User: The target is a DUF1659 domain-containing protein from Rummeliibacillus, possibly just one domain of it: MATKTFEKGTLRIKFSTGVNTQGQMIEKTKAFQNVARDAQVENLAAVGTALASLFAHEWIGTGILMQESIQQ

The starting binder is an antibody Fv: VH: EVQLVESGGGLVQPGGSLRLSCAASGFTSDIYFIHWVRQAPGKGLEWVASIVPAAFITSYADSVKGRFTISADTSKNTAYLQMNSLRAEDTAVYYCAREDFYEDSDGDYRKLIRRDYWGQGTLVTVSS VL: DIQMTQSPSSLSASVGDRVTITCRASQSSSYYVAWYQQKPGKAPKLLIYSDSTLQSGVPSRFSGSRSGTDFTLTISSLQPEDFATYYCQQNNGLSWTFGQGTKVEIK

Co-folded model of the target and the binder:
């Protein structure tokens, strides 16, 4: 029987820093570590909005990366 | 009416520990960040640590990483700074600062209303 | 890590003077700058956030601007209550960096 074990959570803020010489958007991500396993998505979204307000660049989106290991 | 009150400062020997508290009252924003900022006598401001209670995200200055731990108990509206392995250079007034964020009804993140609040500070003295 | 180099470290001015304080970031960044005022024995007070947005209750004689890696706080006509120490601060979300401070003294 296999089970999952939470290892870490990361909140990611993606924003645009400009356009390269080929006219393509330059995207950057700022990661915030140690997000709790049980943090509610509404809270993470609100936190993402507050964090995005601190960047001088256009906010593209907020993401979550949850890492788990499989135990057998 | 909003208020932040720090407590827990005092005199401690090098290698000792202290726990600072930052008690909040009167706040209405659900989206907020808590920061500890210290100021050595006659010196400038130095950021120490931050926490986002809603997501349990923390960040530390390199000078305190591994020795200090920031935490929060949202049921008590209180943040804490656990300071271990204290050194003489940790001597400072420690301020608790709170950033509150209020959403504009337009949903534009650039229009978030921000308010900051600071406590009165608590003195930590580390000496023999 | 971004360093904030603030200048001057102190200045003397008279009531009514135009005062300019600058900070230079060690590298270009995506993060906004804030400005704080601190009087002796008191906690810092936020004046300006997001480079140029005045905090509620801050007089319009205070203004902030960005040009590349240079950030400026301007007091257009200094008042007696403005004698204090001023700090710039880069807000990298959950990691703050303060400049060294500028003490504004009465001439």
């Amino acid at each position: 029987m296999a089970t999952k074990t939470f290892e870490k959570g990361t909140l990611r803020i993606k924003f645009s820093t400009g356009v390269n010489t080929q006219g393509q958007m330059i995207e950057k991500t700022k990661a915030f570590q140690n997000v709790a396993r049980d943090a509610q998505v509404e809270n993470l979204a609100a936190v993402g909005t507050a964090l995005a307000s601190l960047f001088a660049h256009e906010w593209i989106g907020t993401g979550i990366l949850m890492q788990e290991s499989i135990q057998q | 009416e909003v208020q932040l009150v720090e407590s827990g400062g005092g005199l401690v020997q090098p290698g000792g520990s202290l726990r600072l508290s930052c008690a909040a009252s009167g706040f209405t924003s659900d989206i907020y960040f808590i920061h500890w900022v210290r100021q050595a006598p006659g010196k400038g401001l130095e950021w120490v640590a931050s926490i986002v209670p809603a997501a349990f995200i923390t960040s530390y200055a390199d000078s305190v990483k591994g020795r200090f731990t920031i935490s929060a108990d949202t049921s008590k509206n209180t943040a804490y700074l656990q300071m271990n392995s204290l050194r003489a250079e940790d001597t400072a007034v420690y301020y608790c600062a709170r950033e509150d964020f209020y959403e504009d009804s337009d949903g534009d993140y650039r229009k978030l209303i921000r308010r900051d609040y600071w406590g009165q500070g608590t003195l930590v003295t580390v000496s023999s | 890590d971004i360093q904030m180099t603030q200048s001057p470290s102190s200045l003397s001015a008279s009531v009514g003077d135009r005062v300019t304080i600058t900070c230079r970031a060690s590298q270009s960044s995506s993060y906004y700058v804030a400005w704080y005022q601190q009087k002796p024995g008191k906690a810092p007070k936020l004046l300006i956030y997001s480079d140029s947005t005045l905090q509620s209750g801050v007089p319009s004689r205070f203004s902030g601007s960005r040009s590349g890696t240079d950030f400026t706080l301007t007091i257009s006509s200094l008042q007696p209550e403005d004698f204090a120490t001023y700090y710039c601060q880069q807000n990298n979300g959950l990691s703050w960096t303060f400049g060294q401070g500028t003490k504004v003294e009465i001439k």

Where is the site?

Advisor: It centres on the target helix from N43 to L54, with flanking loops and nearby strands. H: and L: mark the binder's heavy and light chains, target residues have no prefix, and numbering is sequential along each chain. All structures here are models, and the binding effects are computed from them rather than measured. Each mutant is compared with the reference, the best design so far.

User: What does L:Y32→F do?

Advisor: Predicted binding is essentially unchanged, so the reference stays. Either ring lies against S53, L54, F55 and A56, and the backbone hydrogen bond to L54 persists. The tyrosine hydroxyl appears dispensable.

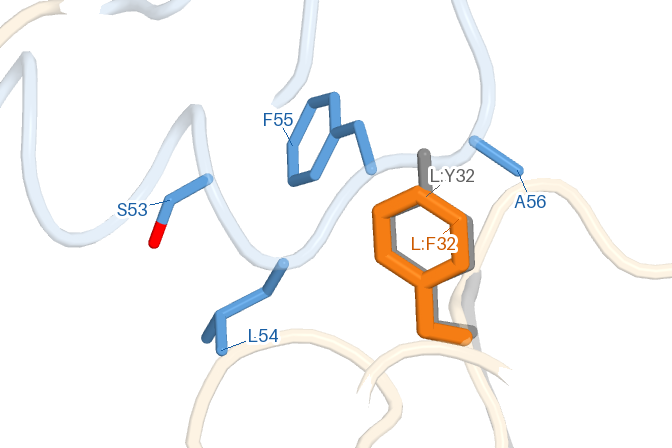
L:Y32→F beside S53 to A56, with the old side chain gray, the new one orange and target residues blue. In every panel, a dashed line is a polar contact in that particular model; the description keeps to bonds found in a majority of the models.

User: What about H:F101→V, L:Y31→I, L:Y32→R and L:L94→G together?

Advisor: They bring a large predicted loss and are dropped. The original residues meet A50, F55, the S53 to A56 stretch and F32, respectively. The mutant cannot be placed reliably on the target. Stripping so much hydrophobic surface may be responsible, but no single substitution can be blamed.

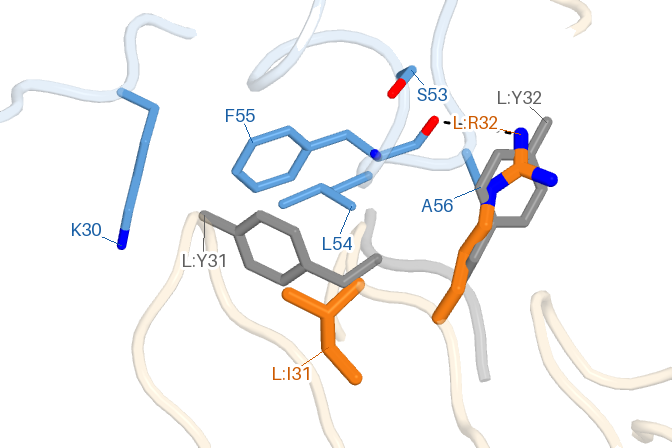
L:Y32→R and L:Y31→I, with K30 and S53 to A56.

User: And H:V52→L, H:E103→P, H:Y109→P and L:Y32→P?

Advisor: Computed binding goes down sharply, and the reference stands. Originally H:V52 meets V47, H:Y109 meets A52 and W59, and L:Y32 covers the helix end, while H:E103 has no lasting contact. The mutant's placement is too uncertain for contacts to explain the result, though prolines might reshape the loops.

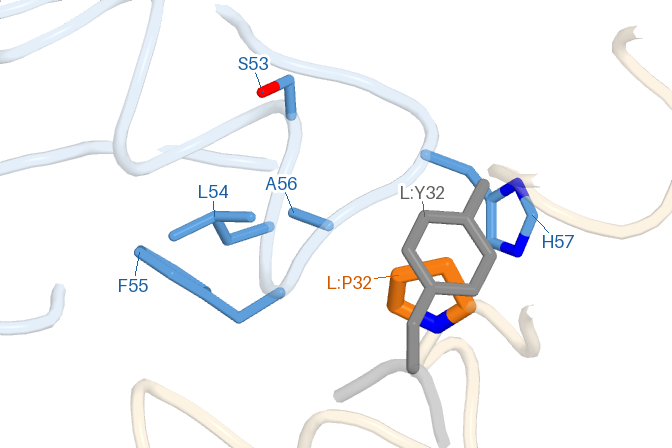
L:Y32→P, with S53 to H57.

User: How does H:F101→P fare alone?

Advisor: It is predicted to weaken binding and is discarded. Proline still touches A50, but H:L112, in the same CDR-H3 loop, loses T49. The smaller, backbone-constraining residue may alter how that loop sits on the helix.

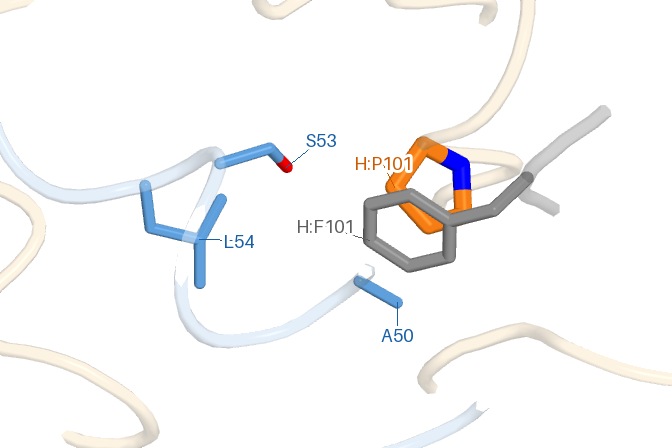
H:F101→P, with A50, S53 and L54.

User: What happens with L:S30→D?

Advisor: Predicted binding is stronger, and this mutant becomes the reference. Aspartate keeps serine's contacts with F15 and H57, including the hydrogen bond to H57, and the backbone bond to A56. It adds a salt bridge to K28, the likely source of the gain.

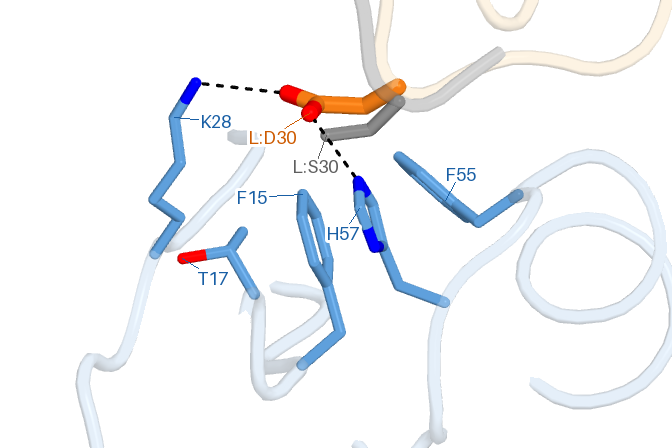
L:S30→D, with F15, T17, K28, F55 and H57.

User: What of H:A55→V with L:N92→D?

Advisor: The pair gives a predicted gain, and both are carried forward. In CDR-H2, alanine touched V47, whereas the bulkier valine nestles among A39, N43, L44 and V47 and forms a backbone hydrogen bond with A36. In CDR-L3, asparagine only grazed K30, while aspartate makes a salt bridge with it. Either or both could account for the gain.

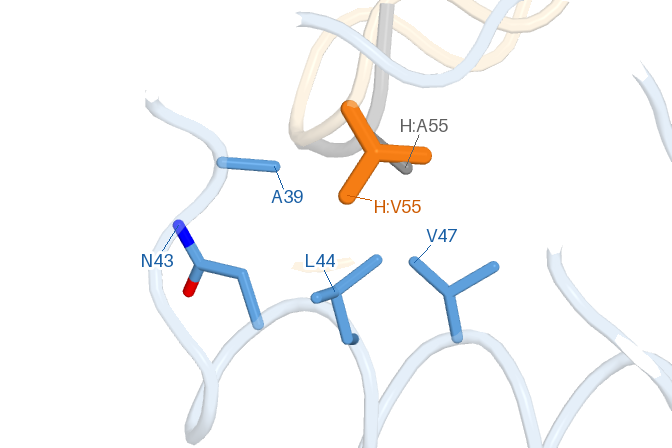
H:A55→V, with A39, N43, L44 and V47.

User: And H:A54→S?

Advisor: Computed binding holds about level, so alanine stays. Both small side chains rest against N43, and the added hydroxyl shows no new hydrogen bond to the target.

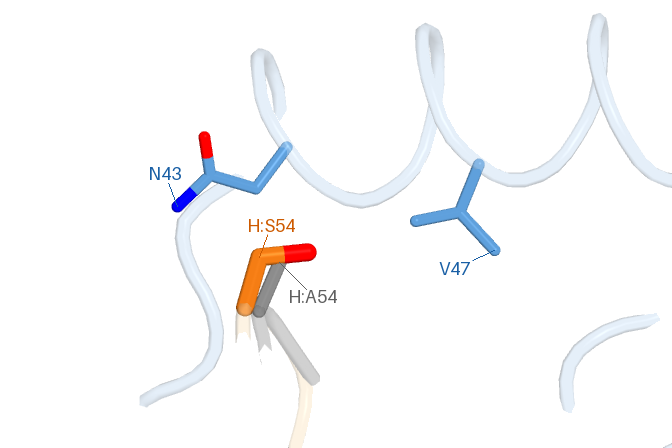
H:A54→S, with N43 and V47.

User: What about H:V55→A, H:F101→L, H:R110→D and L:D30→S?

Advisor: Predicted binding is much weaker, and none is kept. H:A55 retains the backbone bond to A36 but gives up valine's packing, and L:S30 lacks the K28 salt bridge. H:L101 still meets A50, while H:D110 loses arginine's faint contact with E58 and W59. Undoing earlier substitutions plausibly contributes, though the shares are unknown.

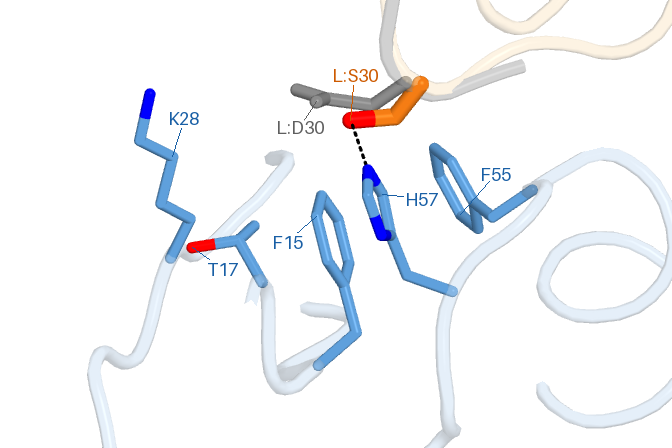
L:D30→S, with F15, T17, K28, F55 and H57.

User: What does H:Y109→K do?

Advisor: There is little predicted change, and the reference remains. Tyrosine lies against A52 and W59 and hydrogen-bonds to the W59 backbone. Lysine's long chain meets T49 and W59 instead, and neighbouring H:R110 settles against E58. The new contacts may offset the lost ones.

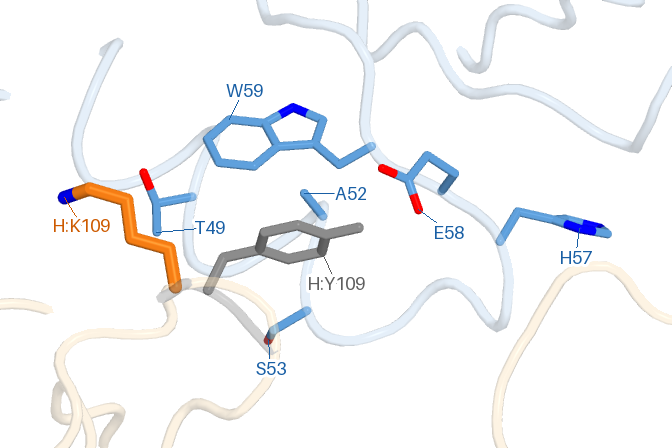
H:Y109→K, with T49, A52, S53, H57, E58 and W59.

User: How do H:F33→D, H:F56→Y, H:I57→Y and L:Y32→K fare?

Advisor: Computed binding goes down, so they are set aside. H:F33 covered A50 and L51, but aspartate, poorly suited to that nonpolar patch, makes no lasting contact. H:Y56 remains peripheral, H:Y57 trades L11 for Q33, and L:K32 adds a hydrogen bond to the S53 backbone. Losing the H:F33 ring is a plausible cause, though not an isolated one.

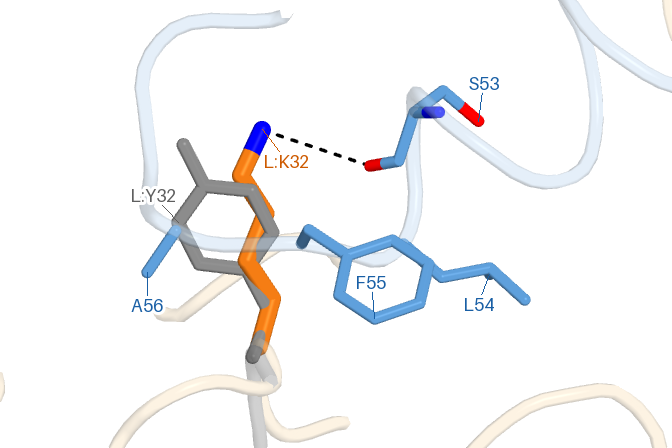
L:Y32→K, with S53 to A56.

User: And H:F101→Q with L:Y32→F?

Advisor: The result is a predicted loss, leaving the reference in place. Glutamine keeps the A50 contact and adds a hydrogen bond to S53, while L:F32 sits much as tyrosine did. Since L:Y32→F alone was neutral in the starting design, H:F101→Q is the likelier cause. A hydrogen bond apparently does not make up for the ring.

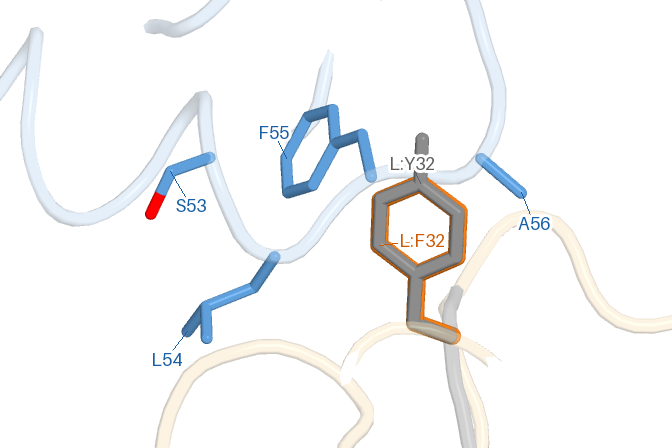
L:Y32→F, with S53 to A56.

User: What about H:F33→Y, H:L112→F, L:Y31→F and L:G93→L?

Advisor: They are predicted to weaken binding greatly and are not retained. H:Y33 hydrogen-bonds to the L51 backbone but loses A50, H:F112 loses S53, and L:F31 loses K30. L:L93 presses against K30 and F32, where glycine had little contact. Added bulk may disturb the fit, but the contacts do not clearly explain so large a drop.

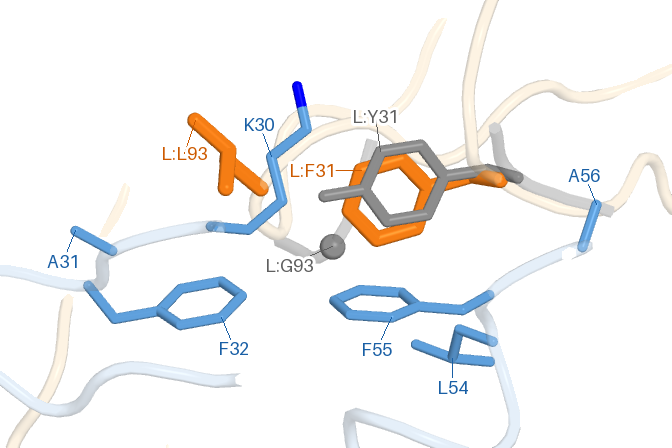
L:Y31→F and L:G93→L, with K30, A31, F32, L54, F55 and A56.

User: What happens with H:F33→L and L:Y32→D?

Advisor: Predicted binding is weaker, so the reference holds. Leucine keeps L51 but loses A50. Aspartate keeps L54 and its backbone bond but loses F55 and A56. Reduced cover of the helix and a charge beside nonpolar residues could each contribute.

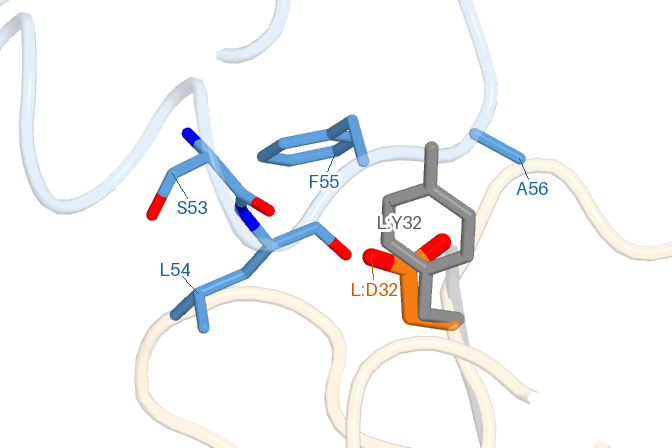
L:Y32→D, with S53 to A56.

User: And H:F101→L with L:D30→S?

Advisor: Computed binding falls steeply, and both are dropped. Serine loses the K28 salt bridge and the hydrogen bond to H57, consistent with the earlier predicted gain from aspartate. Leucine still touches A50, yet the missing ring may also matter.

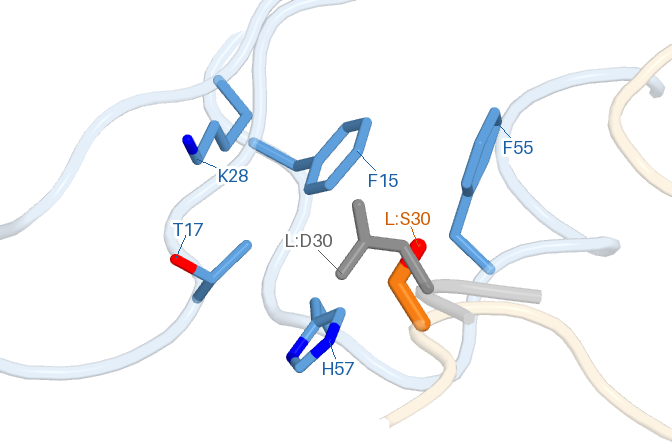
L:D30→S, with F15, T17, K28, F55 and H57.

User: What of H:F56→G, H:Y102→D, L:S29→I and L:Y32→P?

Advisor: Together they are predicted to strengthen binding, making this the new reference. H:G56 only brushes N34 and A36, as phenylalanine did, and H:102 and L:29 have no lasting target contact before or after. Proline keeps L54 and F55 but loses A56 and the backbone bond to L54, for which it has no amide hydrogen.

Elsewhere, H:T58 gains a hydrogen bond to N34 and L:D92 lies closely against K30, while H:F33 loses A50 and L:D30 loses F15 and its backbone bond to A56. These mixed changes do not clearly explain the gain. L:Y32→P also appeared in a mutant with a large predicted loss, so its effect may depend on the accompanying substitutions.

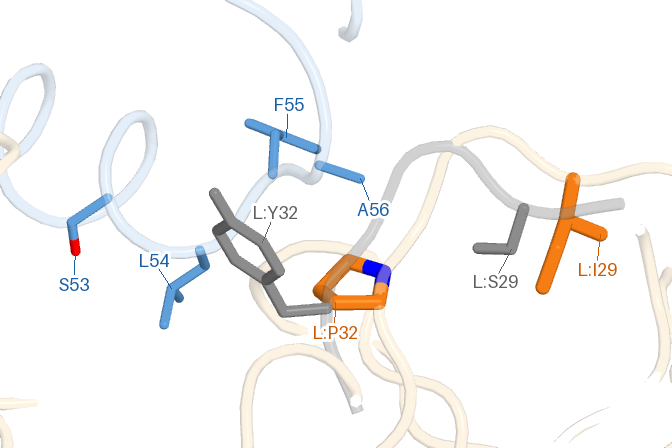
L:Y32→P and L:S29→I, with S53 to A56.

User: Which design is best overall?

Advisor: That last mutant, which has a confidently modelled interface and a large predicted gain over the start. It carries H:A55→V, H:F56→G, H:Y102→D, L:S29→I, L:S30→D, L:Y32→P and L:N92→D: VH: EVQLVESGGGLVQPGGSLRLSCAASGFTSDIYFIHWVRQAPGKGLEWVASIVPAVGITSYADSVKGRFTISADTSKNTAYLQMNSLRAEDTAVYYCAREDFDEDSDGDYRKLIRRDYWGQGTLVTVSS VL: DIQMTQSPSSLSASVGDRVTITCRASQSIDYPVAWYQQKPGKAPKLLIYSDSTLQSGVPSRFSGSRSGTDFTLTISSLQPEDFATYYCQQNDGLSWTFGQGTKVEIK

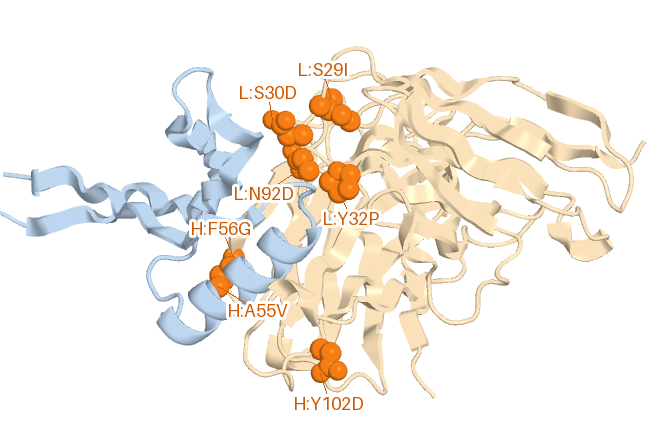
The final complex, with the target pale blue, the binder pale orange and side chains that differ from the start as orange spheres.

User: What does this target want from a binder?

Advisor: The predictions favor nonpolar cover for the helix, with acidic partners for the nearby lysines. Aspartate at L:30, facing K28, has the clearest support. Aspartate at L:92, facing K30, and valine at H:55, beside L44 and V47, are supported as a pair.

They also favor keeping phenylalanine at H:101 and H:33, over A50, L51 and L54. Every mutant replacing either has weaker predicted binding, though only H:F101→P appears alone. Aliphatic side chains at H:31, H:52, H:57, H:112 and L:94, with L:Y31 against F55, fill out the modelled interface, but their individual importance is unresolved.

There is more latitude elsewhere: alanine or serine at H:54, tyrosine or lysine at H:109, and either aromatic ring at L:32, or proline in the final combination. The predictions argue against losing the K28 salt bridge or trading hydrophobic cover for polar groups, even hydrogen-bonding ones. Charged residues at L:32 are also best avoided, though that evidence comes only from combined substitutions.